# Mutations in a minibinder against a Nocardia PIN domain-containing protein

The target is a PIN domain-containing protein from Nocardia.

Target sequence: MSVADHTALTSLARSPLFGQVIMRQFTQQRRIMVVPTVSLMAAMRAVDNIDELGRLLDNRVAVRWAELDAATAIRTGTTVPMADDHTEWPLVAPVVFTAQHLDMPVLTAKPELYRGYKVQIAPMP

Starting binder sequence: MIKSNSEFKKEIKKELKELLMRYYEKKRNGIPPSSELIERIFELFSKLNLEEALEFRRKFMKVLEEYEKKQ

All structures and binding changes described here are computational predictions, not experimental observations.

## L48A

L48A is likely neutral for binding relative to the parent sequence, meaning the best design so far. This binder loop residue hydrogen-bonds to target Q25 through its backbone, which alanine can do as well as leucine. The mutation is not carried forward.

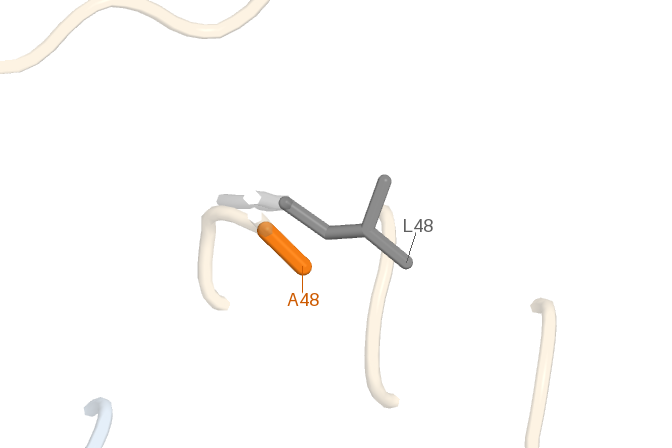
L48A, with the old side chain gray and the new one orange; target residues, blue in other close-ups, are too distant to be drawn. In every panel, a dashed line is a polar contact in that particular model; only those that persist from model to model count as bonds in the text.

## F42Q+S46W

According to the prediction, the F42Q+S46W variant binds far worse than the parent sequence. In binder helix 2, F42 lies against target L17, Q20, V21 and R24, while S46 makes a backbone hydrogen bond to target Q28. The variant cannot be placed reliably on the target, so lost packing and added bulk remain untested explanations. The pair is discarded.

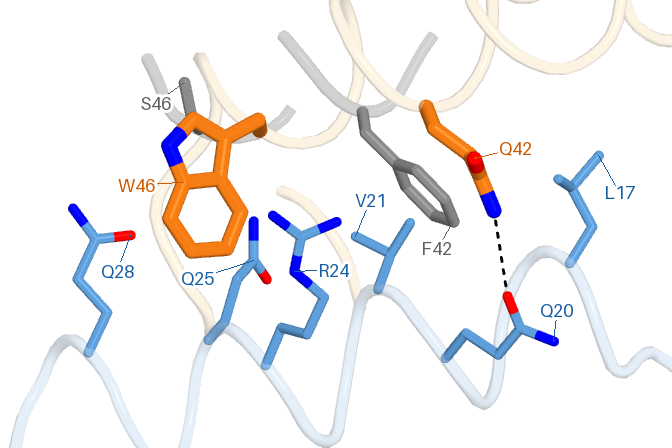
F42Q+S46W with target L17, Q20, V21, R24, Q25 and Q28.

## S46A

With S46A swapped in, the design is expected to bind much like the parent sequence. The backbone hydrogen bond to target Q28 persists, suggesting that the serine hydroxyl contributes little. The parent sequence keeps S46.

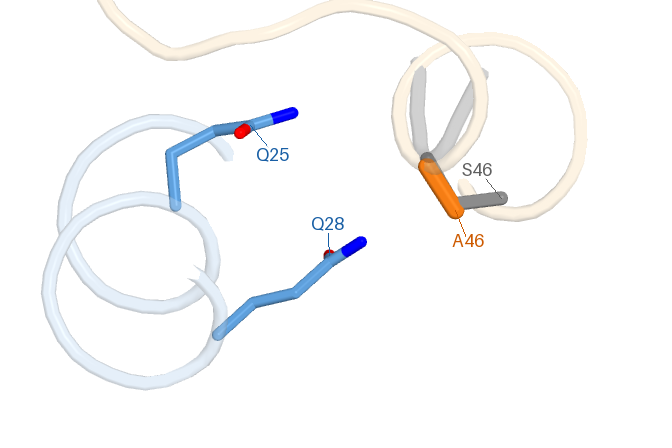
S46A with target Q25 and Q28.

## N49Y+L50W

N49Y+L50W is likely detrimental to binding relative to the parent sequence. Binder loop residue N49 only grazes target Q25 and Q29, whereas L50, in helix 3, nestles against target I22, F26 and R31. Tryptophan may be too large there, but the variant's binding mode is uncertain and either mutation could be responsible. Neither is kept.

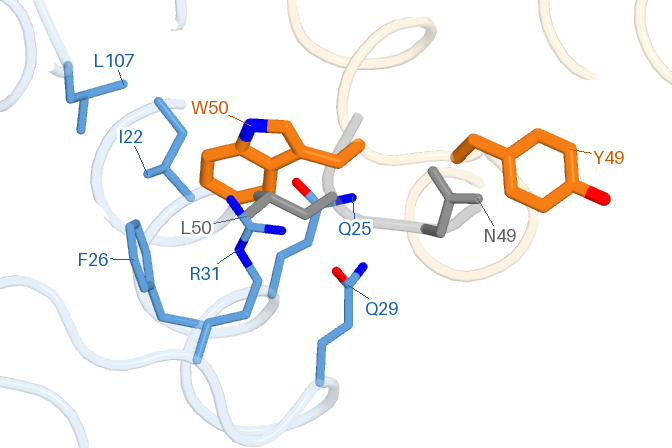
N49Y+L50W with target I22, Q25, F26, Q29, R31 and L107.

## L50D

The L50D variant is predicted to bind far worse than the parent sequence and is dropped. No dependable bound structure emerges. Aspartate presumably cannot replace leucine's nonpolar contact with target I22 and F26, and its charge would be costly to bury, even near target R31.

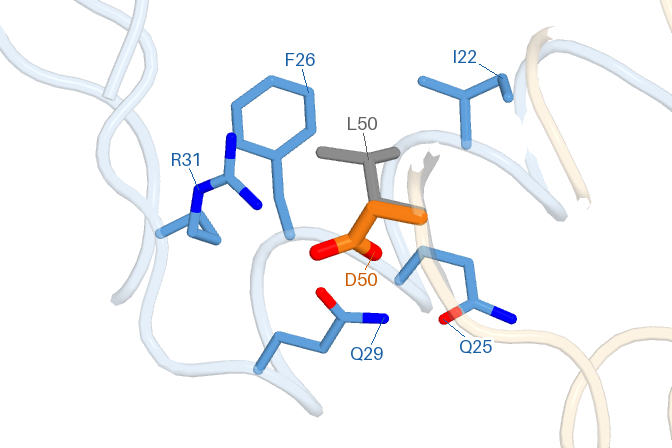
L50D, laid onto the parent sequence's pose, with target I22, Q25, F26, Q29 and R31.

## F56A

Swapping in F56A gives a weaker predicted binder. F56, in binder helix 3, rests on target F18, while alanine makes no lasting target contact. Binder M61 also leaves target F18, and binder R57 trades its hydrogen bond to target P125 for packing. Reduced cover of the F18 ring plausibly explains the loss, and F56 stays.

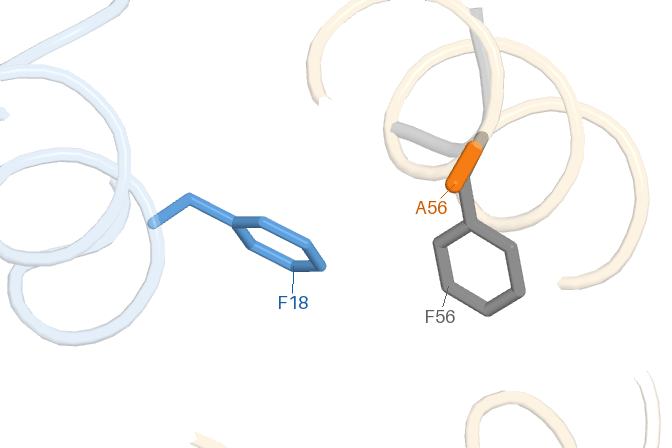
F56A with target F18.

## R57M

R57M is likely highly beneficial for binding relative to the parent sequence. In binder helix 3, arginine hydrogen-bonds to target S11 and the P125 backbone and leans on target F18. Methionine gives up those bonds and fits against target F18, V21, I22 and P125, a nonpolar patch that probably suits a flexible, uncharged side chain better.

Elsewhere, binder Y24 gains a hydrogen bond to target S15, and binder R58 gains packing and a hydrogen bond at target P123, although binder L50 loses contact with target I22. This variant becomes the parent sequence.

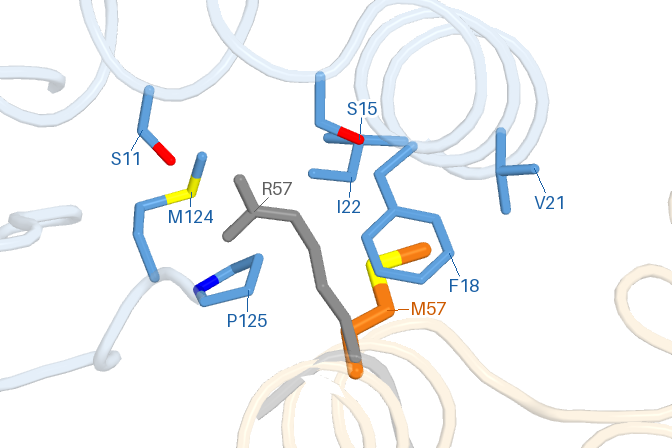
R57M with target S11, S15, F18, V21, I22, M124 and P125.

## F45V+L50I

According to the prediction, F45V+L50I binds far worse than the new parent sequence. At position 45 in binder helix 2, valine still reaches target V21 but no longer F18, whereas I50 keeps leucine's partners. Binder L20 also loses target F18, and binder M57 loses target V21 and I22. Looser hydrophobic packing is a plausible cause, though the mutations' effects cannot be separated. Both are discarded.

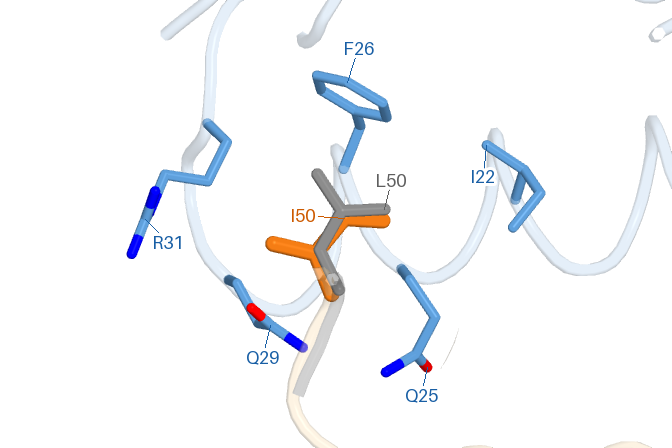
L50I with target I22, Q25, F26, Q29 and R31.

## F42S+F60I

With F42S+F60I swapped in, predicted binding ends up much weaker. Binder S42 only skims target V21 and R24, where phenylalanine also covered L17 and Q20. In binder helix 3, I60 scarcely reaches target F18, the partner of F60. Both mutations remove aromatic packing, so either may contribute, and neither is kept.

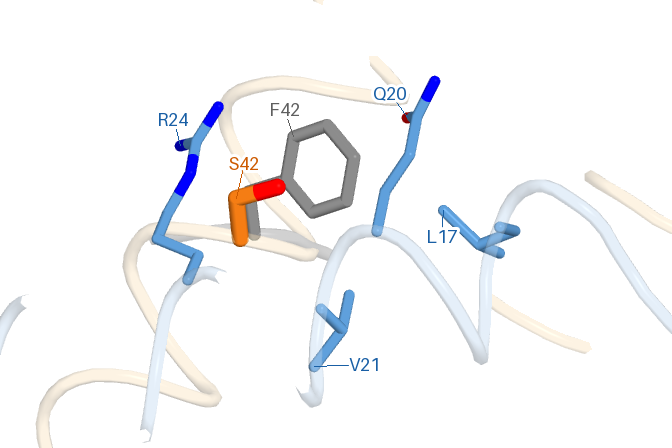
F42S with target L17, Q20, V21 and R24.

## L50P+M61F

L50P+M61F is likely very detrimental to binding relative to the parent sequence. Binder P50, which lacks an amide hydrogen, loses leucine's backbone hydrogen bond to target Q29 and its contact with target F26. In binder helix 3, F61 adds target R14 and P125 to its F18 contact, but binder L20 and F45 come away from F18. Either the proline or crowding by the new ring could be at fault. The pair is dropped.

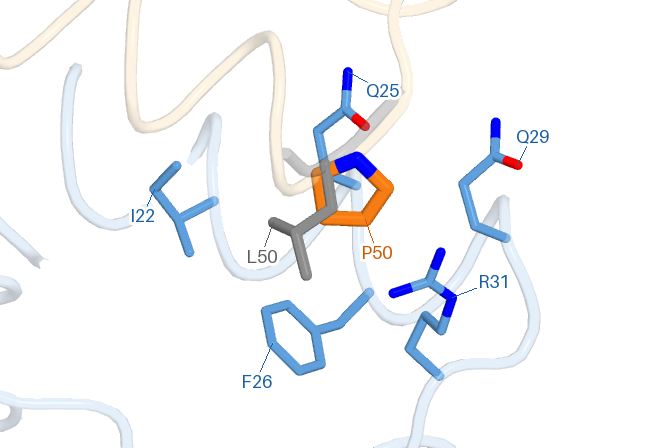
L50P with target I22, Q25, F26, Q29 and R31.

## L48V+N49Y

The L48V+N49Y variant is predicted to bind far worse than the parent sequence and is not kept. Local contacts do not explain this, since both binder loop positions meet target Q25 and Q29 as before. Farther away, binder L20 and F45 lose target F18 and binder M57 loses target V21, so the altered loop may shift the helices.

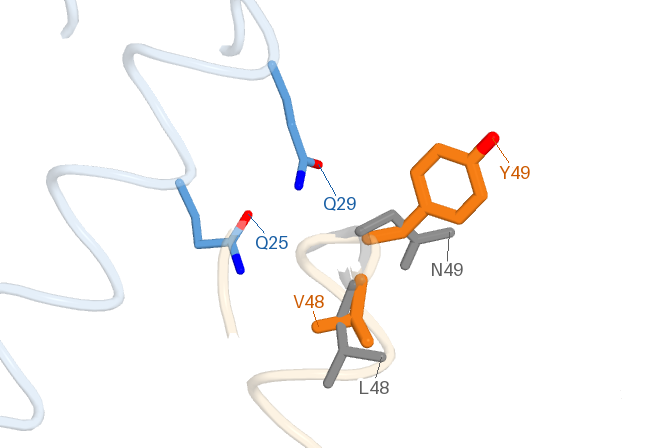
L48V+N49Y with target Q25 and Q29.

## R58E

Swapping in R58E gives a much weaker predicted binder. R58, in binder helix 3, lies along target P123, M124 and P125 and hydrogen-bonds to the P123 backbone. Glutamate touches only P125, and binder L20 and F45 lose target F18. The shorter, acidic side chain cannot donate that hydrogen bond and may be repelled by the end of the target chain. R58 is retained.

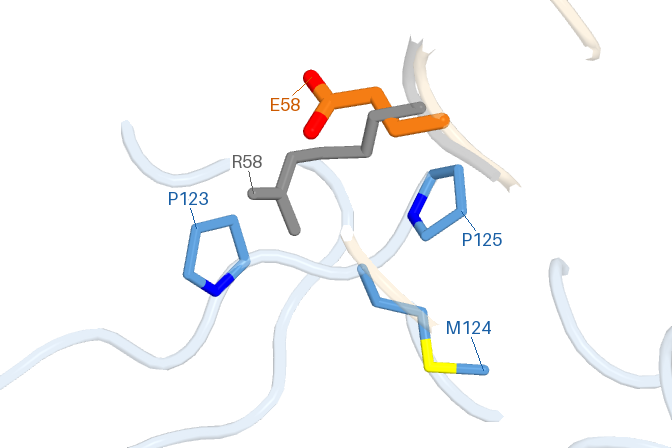
R58E with target P123, M124 and P125.

## I38L

I38L is likely neutral for binding relative to the parent sequence. Either isomer at this position in binder helix 2 only brushes target L17, and a new contact between binder A53 and target Q25 brings no evident benefit. The parent sequence is unchanged.

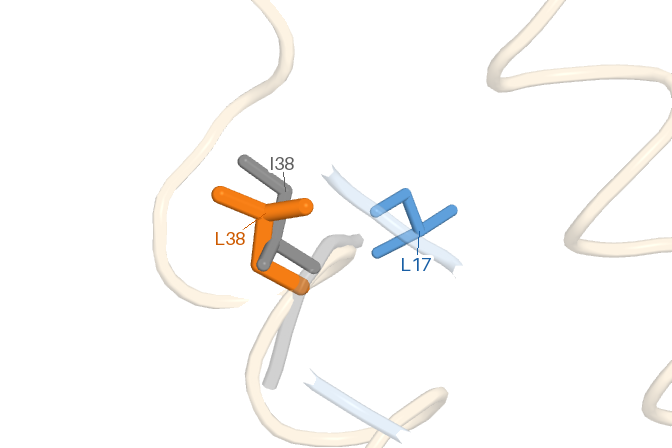
I38L with target L17.

## N49L+R58M

According to the prediction, N49L+R58M binds worse than the parent sequence. Binder position 49 remains peripheral. Binder M58 preserves the packing along target P123, M124 and P125 but not the hydrogen bond, and binder contacts with target F18 and V21 thin out. This fits a role for arginine's polar tip, although R58M is not tested alone. The variant is set aside.

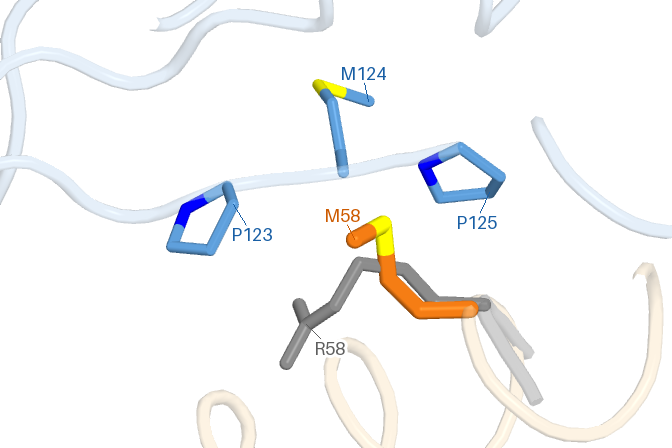
R58M with target P123, M124 and P125.

## N49L+A53T

With N49L+A53T swapped in, the design ends up a stronger predicted binder. A53, in binder helix 3, hardly reaches target Q25, whereas threonine both presses against it and hydrogen-bonds to it. Binder L49 stays as marginal as asparagine, while binder F45 loses target F18 and binder L50 loses target Q25. The contacts point to threonine as the source of the gain, but no variant isolates it. Both mutations join R57M in the parent sequence.

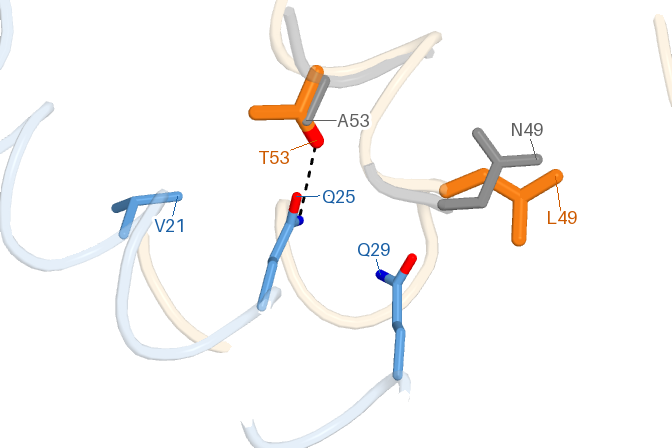
N49L+A53T with target V21, Q25 and Q29.

## L49H

L49H is likely neutral for binding relative to the updated parent sequence. Histidine, like leucine, makes only glancing contact with target Q25 and Q29, suggesting that the binder loop has no particular need for leucine here. L49 remains.

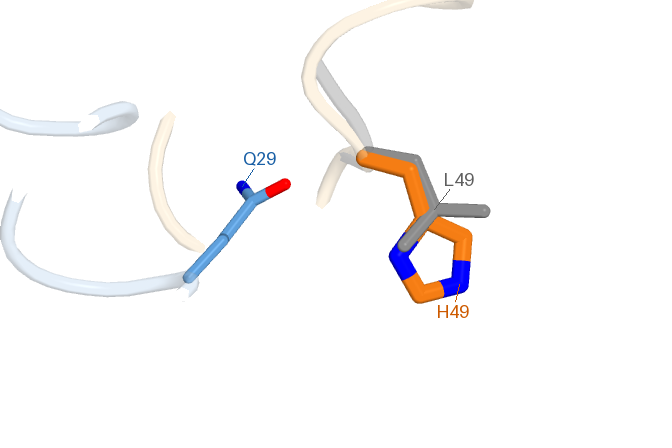
L49H with target Q29.

## I41M+E51Q

The I41M+E51Q variant is predicted to bind far worse than the parent sequence. In binder helix 2, M41 contacts target L17 as isoleucine does. In helix 3, neutral Q51 forfeits the salt bridge to target R31, and binder L50 also loses R31. The missing charge pair is the more apparent explanation, though I41M may contribute. Neither is kept.

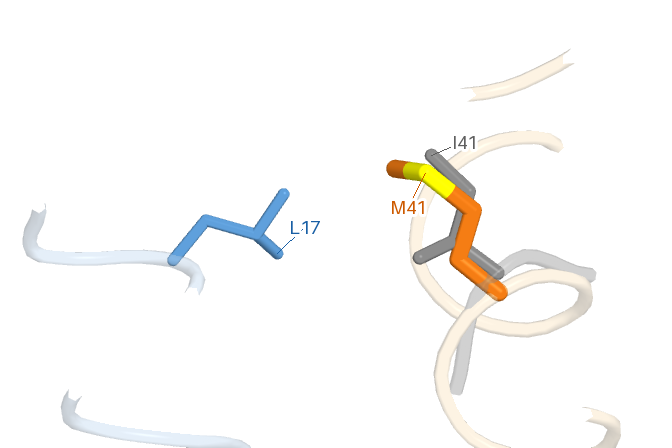
I41M with target L17.

## F42Q+E51V

Swapping in F42Q+E51V leaves predicted binding much weaker, and the pair is discarded. The mutations remove the binder's ring beside target L17, Q20, V21 and R24 and its charged partner for target R31. With no trustworthy model of the complex, the loss cannot be assigned to either.

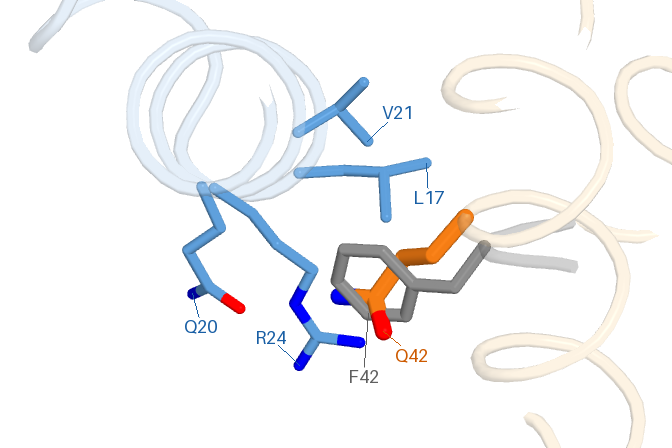
F42Q, laid onto the parent sequence's pose, with target L17, Q20, V21 and R24.

## F42E

F42E is likely neutral for binding relative to the parent sequence. The binder gives up phenylalanine's packing against target L17, Q20, V21 and R24, and glutamate forms a salt bridge with R24 that apparently compensates. The ring is therefore replaceable. The earlier glutamine and serine variants lack this charge, and each also carries a second mutation. F42E is not adopted.

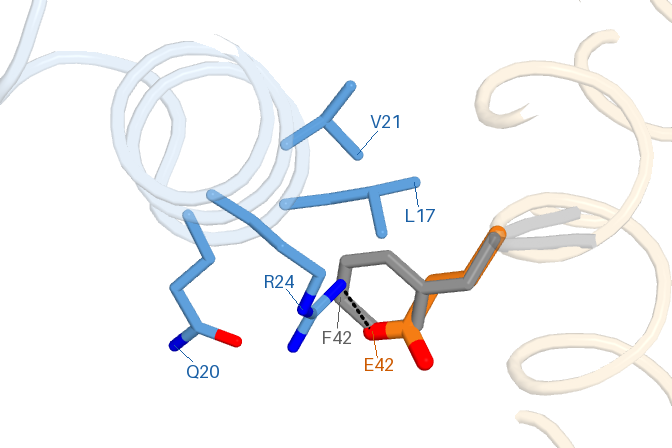
F42E with target L17, Q20, V21 and R24.

## Final design and target preferences

The best design overall is N49L+A53T+R57M, which has a confidently modelled interface and is predicted to bind far better than the starting binder.

Final sequence: MIKSNSEFKKEIKKELKELLMRYYEKKRNGIPPSSELIERIFELFSKLLLEETLEFMRKFMKVLEEYEKKQ

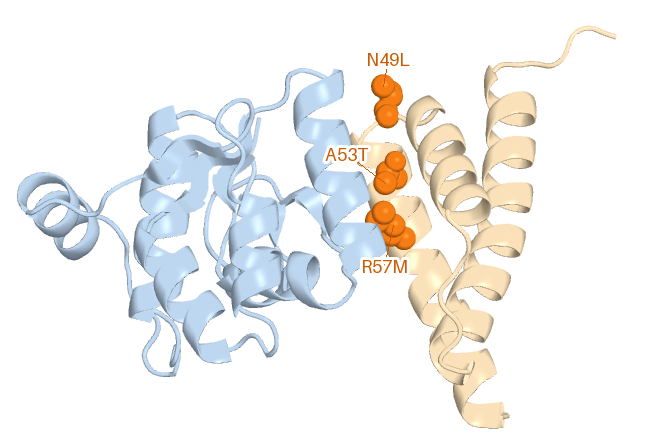
The final complex, with the target pale blue, the binder pale orange and the side chains that differ from the start as orange spheres.

The predictions favor nonpolar cover of target F18, V21, I22 and P125, most clearly by methionine rather than arginine at binder position 57. Binder L20, F45, L54, F60 and M61 complete this surface, with Y23 and I41 against target L17. Around it, the favored binder residues are leucine at 50 against target F26, glutamate at 51 for target R31, threonine at 53 for target Q25 and arginine at 58 for the target P123 backbone. Support for positions 51 and 53 comes only from paired mutations.

Binder position 42 accepts either phenylalanine or a glutamate that pairs with target R24, and I38L, S46A, L48A and L49H are tolerated without gain. The predictions disfavor acidic residues at binder positions 50 and 58 and alanine at 56. Less certainly, because the mutations come in pairs, they also argue against shrinking F45 or F60, placing tyrosine at 49, or replacing L50 with tryptophan, isoleucine or proline.